# Minibinder design against an RCK N-terminal domain-containing protein

The target was an RCK N-terminal domain-containing protein from Salinicola.

Target sequence: MPAVRAHSRKRIIICGSDSAHYGLLQRLRSHCDVLALVTTEPWQHNIRLDDVPLRYPSEVPSLYRRLSIDCLVIATEDDRLEIERATADDAHWQPQWRIGESLLEELDAGDRRR

Starting binder: MFKFTFSEDQKLFLRYLFTQLYIRKDEIRSGNLSRKAIAYINLLRKFMAKQGVDPDDPEAVREFLAEAIEILRSQ

Computed backbone of the complex, before any changes:
């Protein structure tokens, strides 16, 4: 086995579909697989922002499991609250949460250590 | 001096939305809108509302769009 394991890109959902989330998509996509963004608007369901589908908050627990999501990425705490409100019935679901800017700083620091 | 100030994320998002709407300009002019066109229009309407622009006021929308295009062009 090589000393450096095959890079397992983090698989993420970005929890929103506003300009801040689009900005995170653009900056995180070089480091991560972004598999969905979140929208509460019915007319946006399964529409794509830069080839990434928009999904409802209520779908996130299923997507998290089915797509092997490593973490949910938020721009602000309101993004987390929106998901928690929509998924209150799934009380045993405990995802990893990351603030998008903090994740970017971590990934950028990792790039510099090589 | 511009009336609106956009962050870098907001500029990226507006460029994307304007591109998507330009691609679909014939549907928009005819009023025969696809789901995708409706979705991008509604994203732009939400963006304008967050800037304090009433998206149902045609004069306010024209002023916003003209300035937004000029801001993006000045990059």
């Amino acid at each position: 086995m090589p000393a450096v394991r095959a890079h397992s890109r983090k698989r993420i959902i970005i929890c929103g579909s506003d300009s801040a989330h689009y900005g995170l998509l653009q900056r995180l996509r070089s480091h991560c697989d972004v598999l969905a963004l979140v929208t509460t608007e019915p007319w946006q369901h399964n529409i794509r922002l830069d080839d990434v589908p928009l999904r409802y908050p209520s779908e996130v627990p299923s997507l998290y499991r089915r797509l092997s999501i490593d973490c949910l990425v938020i721009a602000t705490e309101d993004d987390r609250l929106e998901i928690e409100r929509a998924t209150a019935d799934d009380a045993h679901w405990q995802p990893q949460w990351r603030i998008g800017e903090s994740l970017l700083e971590e990934l950028d620091a990792g790039d510099r250590r090589r | 001096m511009f009336k609106f100030t956009f962050s870098e994320d907001q500029k990226l998002f507006l460029r994307y939305l304007f591109t998507q709407l330009y691609i679909r300009k014939d549907e928009i002019r005819s009023g025969n809108l696809s789901r995708k066109a409706i979705a991008y229009i509604n994203l732009l309407r939400k963006f304008m509302a967050k800037q304090g622009v009433d998206p149902d006021d045609p004069e306010a929308v024209r002023e916003f769009l003209a300035e937004a295009i000029e801001i993006l062009r000045s990059q």

All structures and binding effects described here were predicted by computation, and none was measured.

## Binder helices 1 and 2 at the interface

Step 1 made K46H in binder helix 2, where the lysine only grazed target D18 and E41. Given this mutation, the binder was predicted to bind worse than its parent, the starting design. H46 held no steady target contact, probably because a shorter, mostly neutral side chain was less suited to that acidic pair.

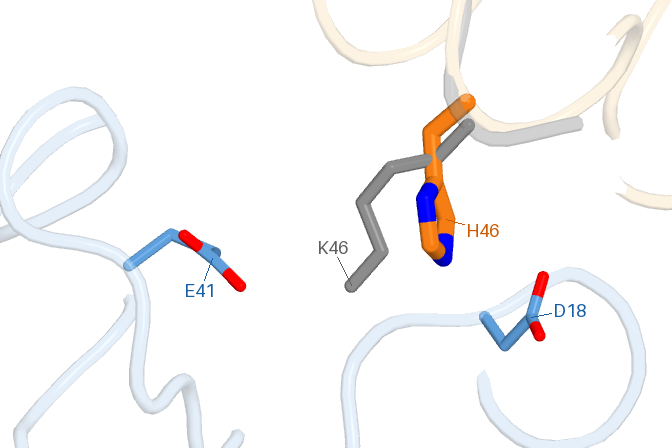
K46H beside target D18 and E41, with the old side chain in gray, the new one in orange and target residues in blue. The close-ups each come from a single predicted structure, whose polar contacts are dashed; the text counts only contacts that most of the models share.

Step 2 paired F13W and Y16F in helix 1. F13 had rested against target D18, S19 and Y22, while Y16 met target Y22, L49 and D50 and hydrogen-bonded to the D50 backbone. Following these mutations, the complex showed improved predicted binding, and the variant became the parent. W13 traded target D18 for L49, F16 kept the packing without the hydrogen bond, and binder L12 reached target Q26. Better hydrophobic coverage of target Y22 and L49 may explain the gain, though neither mutation was tested alone.

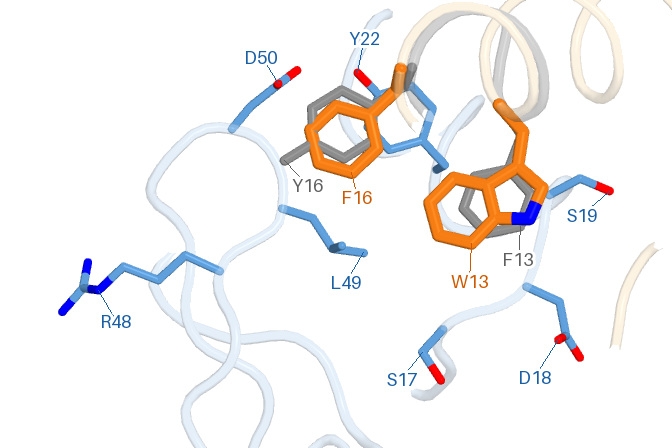
F13W and Y16F with target S19, Y22, L49 and D50.

Step 3 combined Q10N and A39T. Q10 had brushed target S19, and A39 had sat against target I47. The variant seemed, in the model, to bind far less strongly than the parent. It could not be placed reliably on the target, so no contacts showed which mutation was responsible.

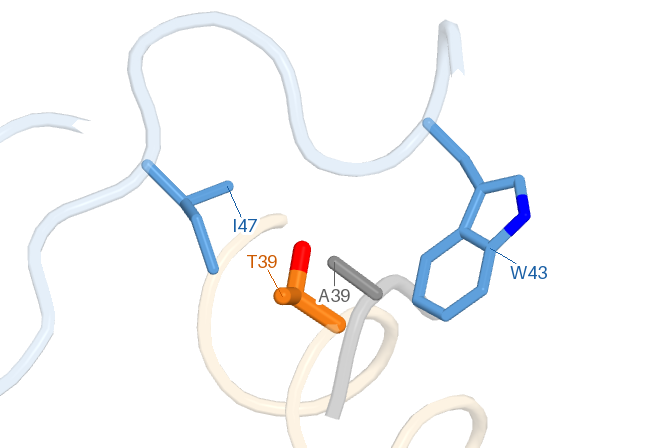
A39T near target W43 and I47.

## Helix 1 against target Y22

Step 4 tried F16L, replacing the ring that lay against target Y22, L49 and D50. The variant's predicted affinity came out far behind the parent's. L16 kept target Y22 and L49 but lost D50. Binder K46 also lost a salt bridge to target D18, while binder R35 gained a hydrogen bond to the backbone of target P42. Leucine probably covered this surface less fully than a flat ring.

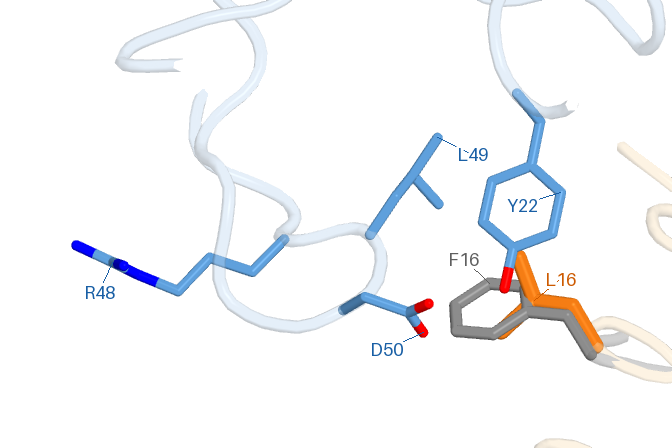
F16L with target Y22, L49 and D50.

Step 5 made L12A and F16Y. L12 had touched target Y22 and Q26, and F16 target Y22, L49 and D50. With both mutations, the binder was expected to bind far worse than the parent. A12 retained only target Y22, and Y16 restored the hydrogen bond to the target D50 backbone. That bond may not have repaid the cost of stripping water from the hydroxyl.

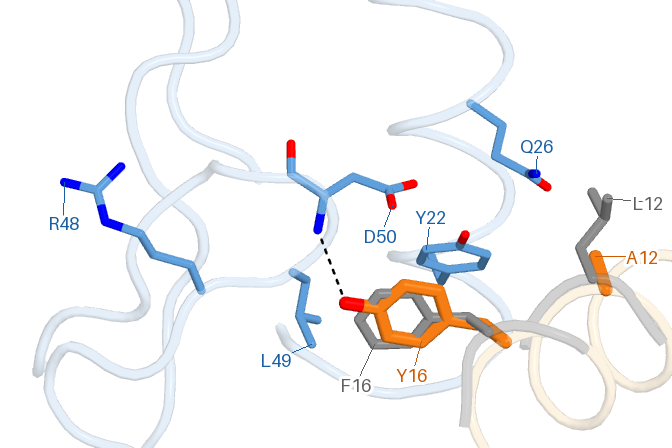
L12A and F16Y with target Y22, Q26, L49 and D50.

Step 6 again made L12A, shortening the leucine on target Y22 and Q26, this time with S74A at a helix 3 position lacking stable target contact. After these mutations, modelled binding improved, and both were carried forward. A12 touched only target Y22. Binder K46 gained packing against target E41, while binder D9 and N42 lost target A20 and W43, respectively. These contacts did not clearly explain the gain, but the comparison pointed to F16Y as the likely liability in step 5.

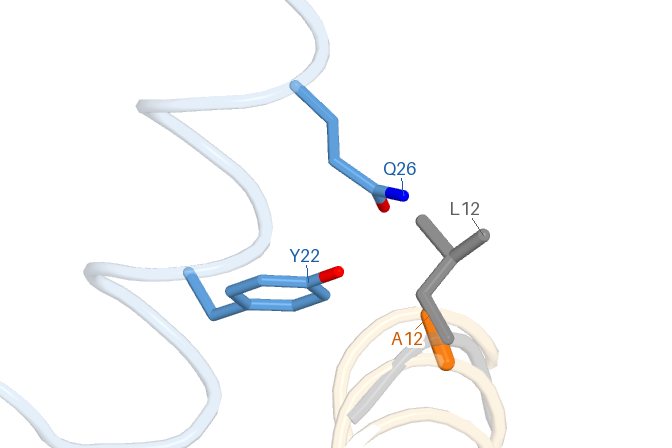
L12A beside target Y22 and Q26.

## Helix 2 against target Q44

Step 7 introduced L43M where leucine had leaned on target Q44. The variant appeared in the prediction to bind about as strongly as the parent, which was retained. M43 added target W43 and L49, and binder D9 and N42 regained their lost contacts. However, binder K36 and K46 lost packing against target I47 and E41, respectively, so gains and losses may have cancelled.

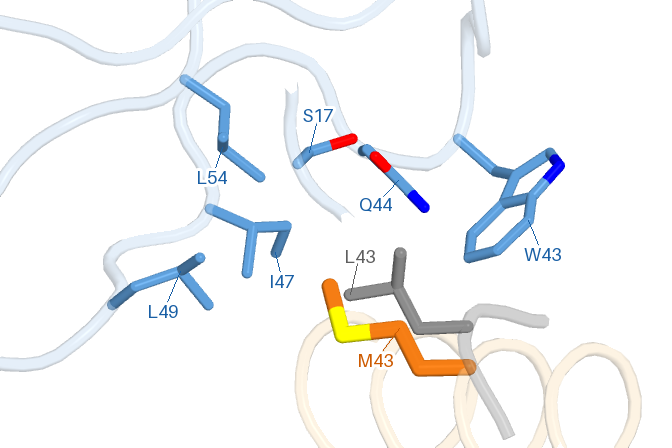
L43M among target W43, Q44 and L49.

Step 8 combined L43Q, at the same contact with target Q44, and K50R, at a salt bridge to target D18. Set against the parent, computed affinity fell far behind. No dependable bound structure emerged. A polar amide may have suited the packing site poorly, or arginine may have disturbed the bridge.

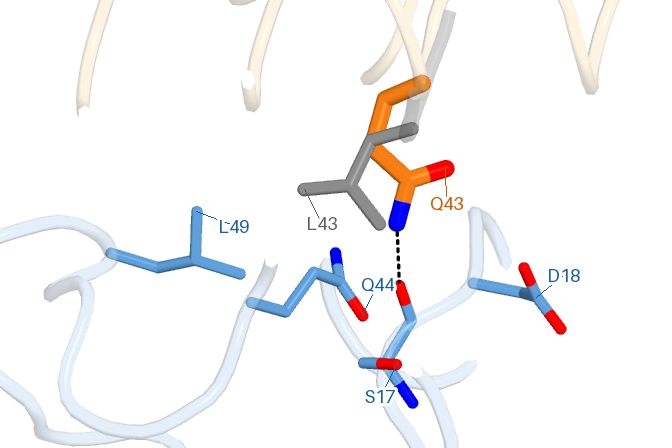
L43Q near target D18, Q44 and L49.

## Binder positions 12, 13 and 16

Step 9 restored two starting residues through A12L and W13F. A12 had touched target Y22, and W13 target S19, Y22 and L49. Given these reversions, the binder was predicted to bind worse than the parent. L12 still met only target Y22, F13 swapped target L49 for D18, and binder K46 stopped packing against target E41. This was consistent with tryptophan's reach being useful, although the leucine could also have contributed.

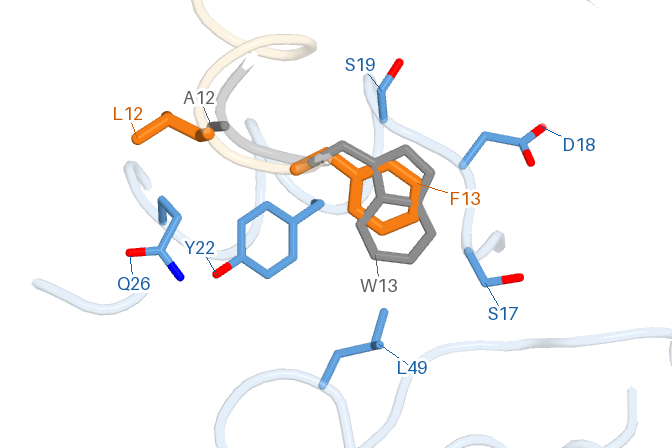
A12L and W13F with target D18, Y22, Q26 and L49.

Step 10 made W13Y and F16R, changing both rings that covered target Y22 and L49. Following these mutations, the complex showed severely impaired predicted binding. Y13 contacted target D18, S19 and Y22 and hydrogen-bonded to the S17 backbone, while R16 touched target Y22 and formed a salt bridge with D50. Neither reached target L49, and binder K46 lost its packing against target E41. The new polar bonds apparently could not replace the hydrophobic contact.

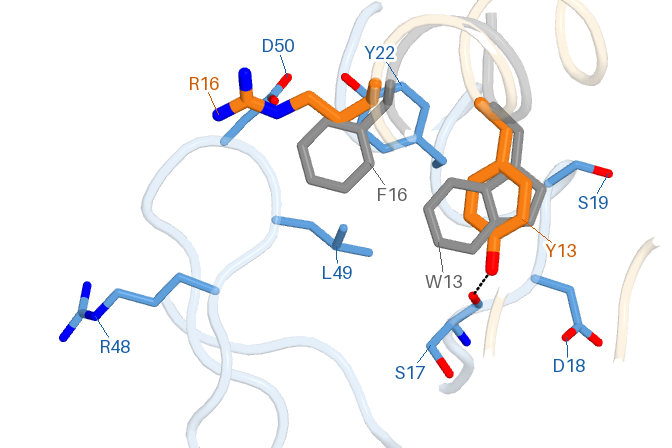
W13Y and F16R with target S17, Y22, L49 and D50.

Step 11 paired A12E with F16Y. Both old residues had met target Y22, and F16 also target L49 and D50. In the model, this variant seemed to bind much more weakly than the parent. E12 only skimmed target Y22 and Q26, Y16 lost target D50, and binder K46 again lost packing against target E41. Added polarity beside the target's aromatic ring was a plausible cause.

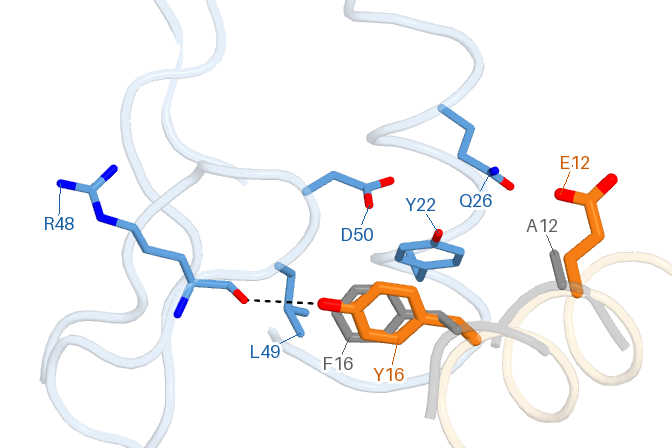
A12E and F16Y near target Y22, Q26, L49 and D50.

## The target's I47–D50 stretch and R27 helix

Step 12 reversed a helix 2 charge with K36E, where lysine had lain against target I47. The variant's predicted affinity came out ahead, and it became the parent. E36 kept the same contact, so packing did not explain the gain. A more favorable charge near target R48 was one possibility, although no salt bridge appeared.

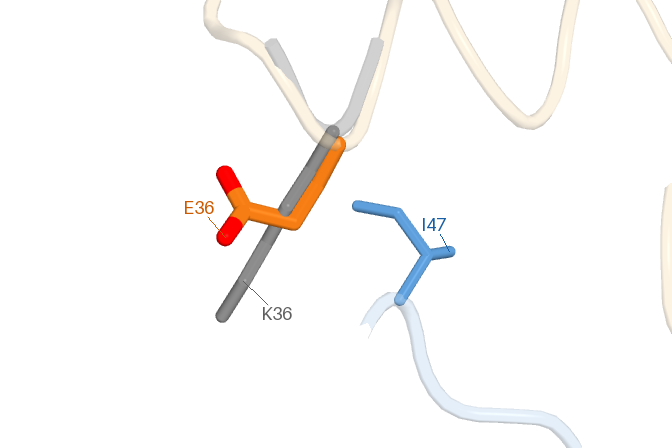
K36E beside target I47.

Step 13 combined D9E and E36R. D9 had nestled against target A20 and G23 and formed a salt bridge with R27, while E36 touched target I47. With this pair, the binder was expected to bind far worse than the parent. E9 kept only target G23 and approached the target's acidic E101. R36 stayed on target I47 but lay close to the target's basic R48. The lost bridge and either repulsion could have contributed.

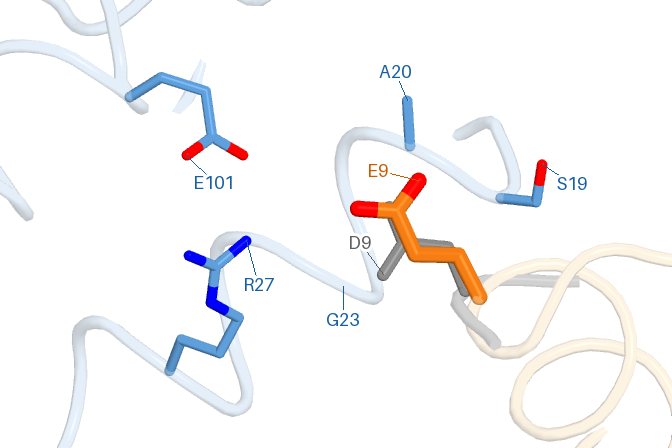
D9E with target A20, G23, R27 and E101.

Step 14 made F16V and R35P. F16 had covered target Y22, L49 and D50, and R35 had hydrogen-bonded to the target H45 backbone. After these mutations, computed binding was greatly impaired. V16 reached only target Y22, and P35 lost the bond and just grazed target W43. Binder I38 and A39 gained contacts with that tryptophan, and A39 a backbone hydrogen bond to target Q44. These shifts presumably could not offset the two losses.

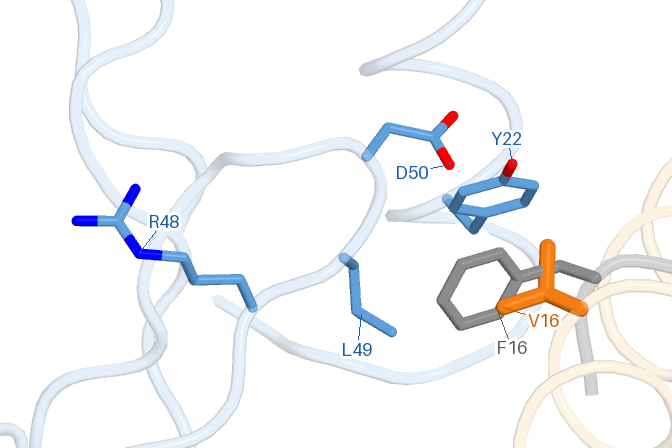
F16V with target Y22, L49 and D50.

Step 15 paired D9F with L43A, replacing the residues that bridged to target R27 and touched target Q44. By prediction, the variant seemed to bind far less strongly than the parent. Its position on the target was uncertain. Lost charge or added bulk at binder position 9, or reduced packing at 43, could have been responsible.

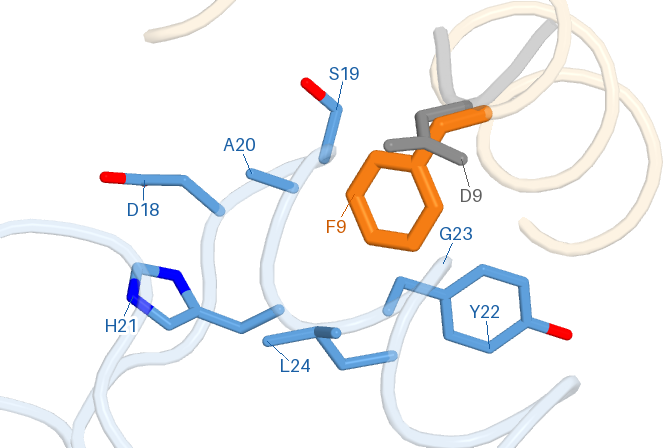
D9F laid onto the parent's pose, near target A20, Y22 and G23.

Step 16 tested F16W alone, enlarging the ring against target Y22, L49 and D50. Its modelled affinity trailed the parent's by a wide margin. No reliable binding arrangement was found, possibly because the indole was too large for the site.

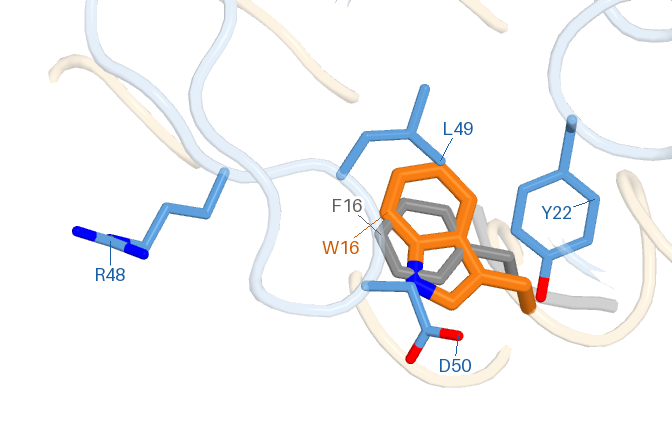
F16W beside target Y22, L49 and D50.

Step 17 made D9K at the aspartate that touched target A20 and G23 and paired with R27. Given this mutation, the binder was predicted to bind far worse than the parent. The complex could not be modelled with confidence, but turning attraction to target R27 into repulsion was a likely cause.

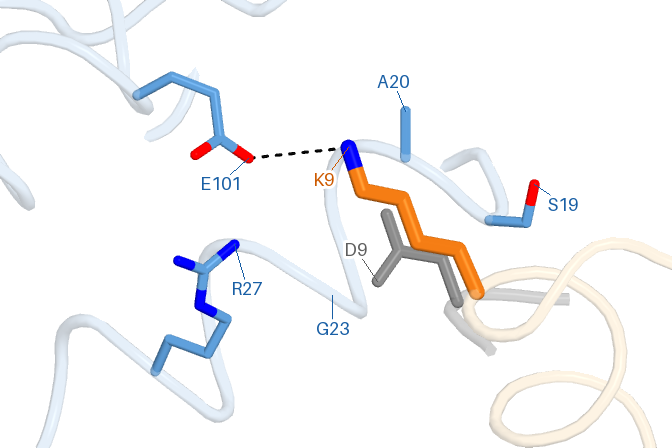
D9K with target A20, G23, R27 and E101.

Step 18 tried F16R by itself, replacing the ring on target Y22, L49 and D50. Following this mutation, predicted binding fell sharply relative to the parent. No trustworthy placement remained. As in step 10, a flexible, charged side chain appeared to be a poor substitute for phenylalanine.

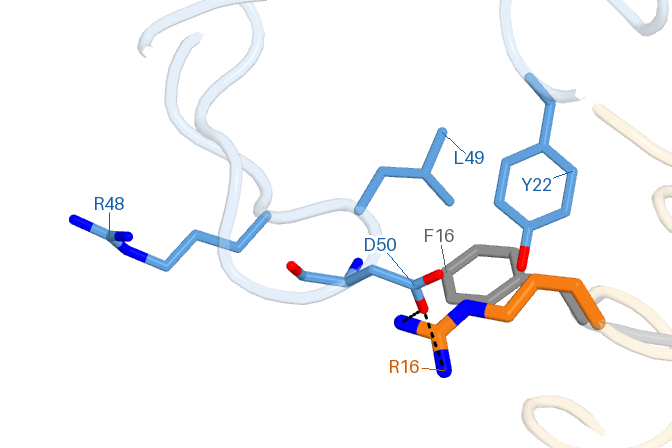
F16R near target Y22, R48, L49 and D50.

## The whole interface

The best design came from step 12 and carried L12A, F13W, Y16F, K36E and S74A. It was predicted to bind far better than the starting design, with a confidently modelled interface.

Final binder: MFKFTFSEDQKAWLRFLFTQLYIRKDEIRSGNLSREAIAYINLLRKFMAKQGVDPDDPEAVREFLAEAIEILRAQ

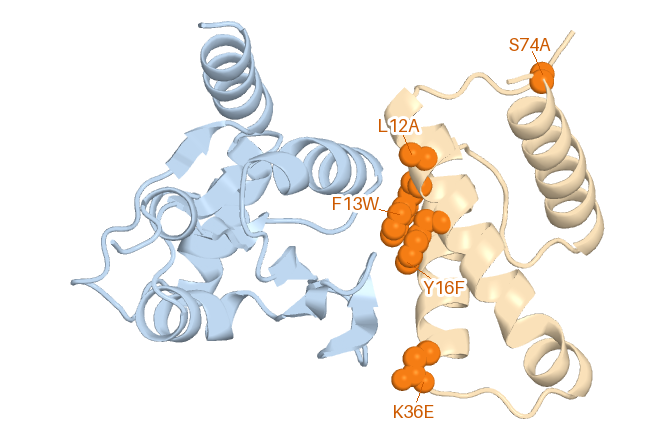
The final complex, with the target in pale blue, the binder in pale orange and side chains that differ from the start as orange spheres.

On binder helix 1, the predictions favored W13 and F16 over target Y22 and L49, with D9 paired to target R27. Position 16 appeared to need phenylalanine: leucine, tryptophan and arginine each caused large predicted losses alone, as did paired mutations that included tyrosine or valine. Every variant replacing D9 also fared much worse, though only lysine was tested alone. A small alanine sufficed at position 12.

On helix 2, the favored design placed E36, A39 and Y40 against target I47 and a nonpolar L43 against target Q44, where methionine did about as well. Binder R35 and Y40 hydrogen-bonded to the backbones of target H45 and R48, respectively. Binder K46 formed salt bridges with target D18 and E41, and binder K50 with target D18. The predictions argued against histidine at binder position 46, positive charge near target R27 or R48, and trading aromatic packing for extra polar bonds.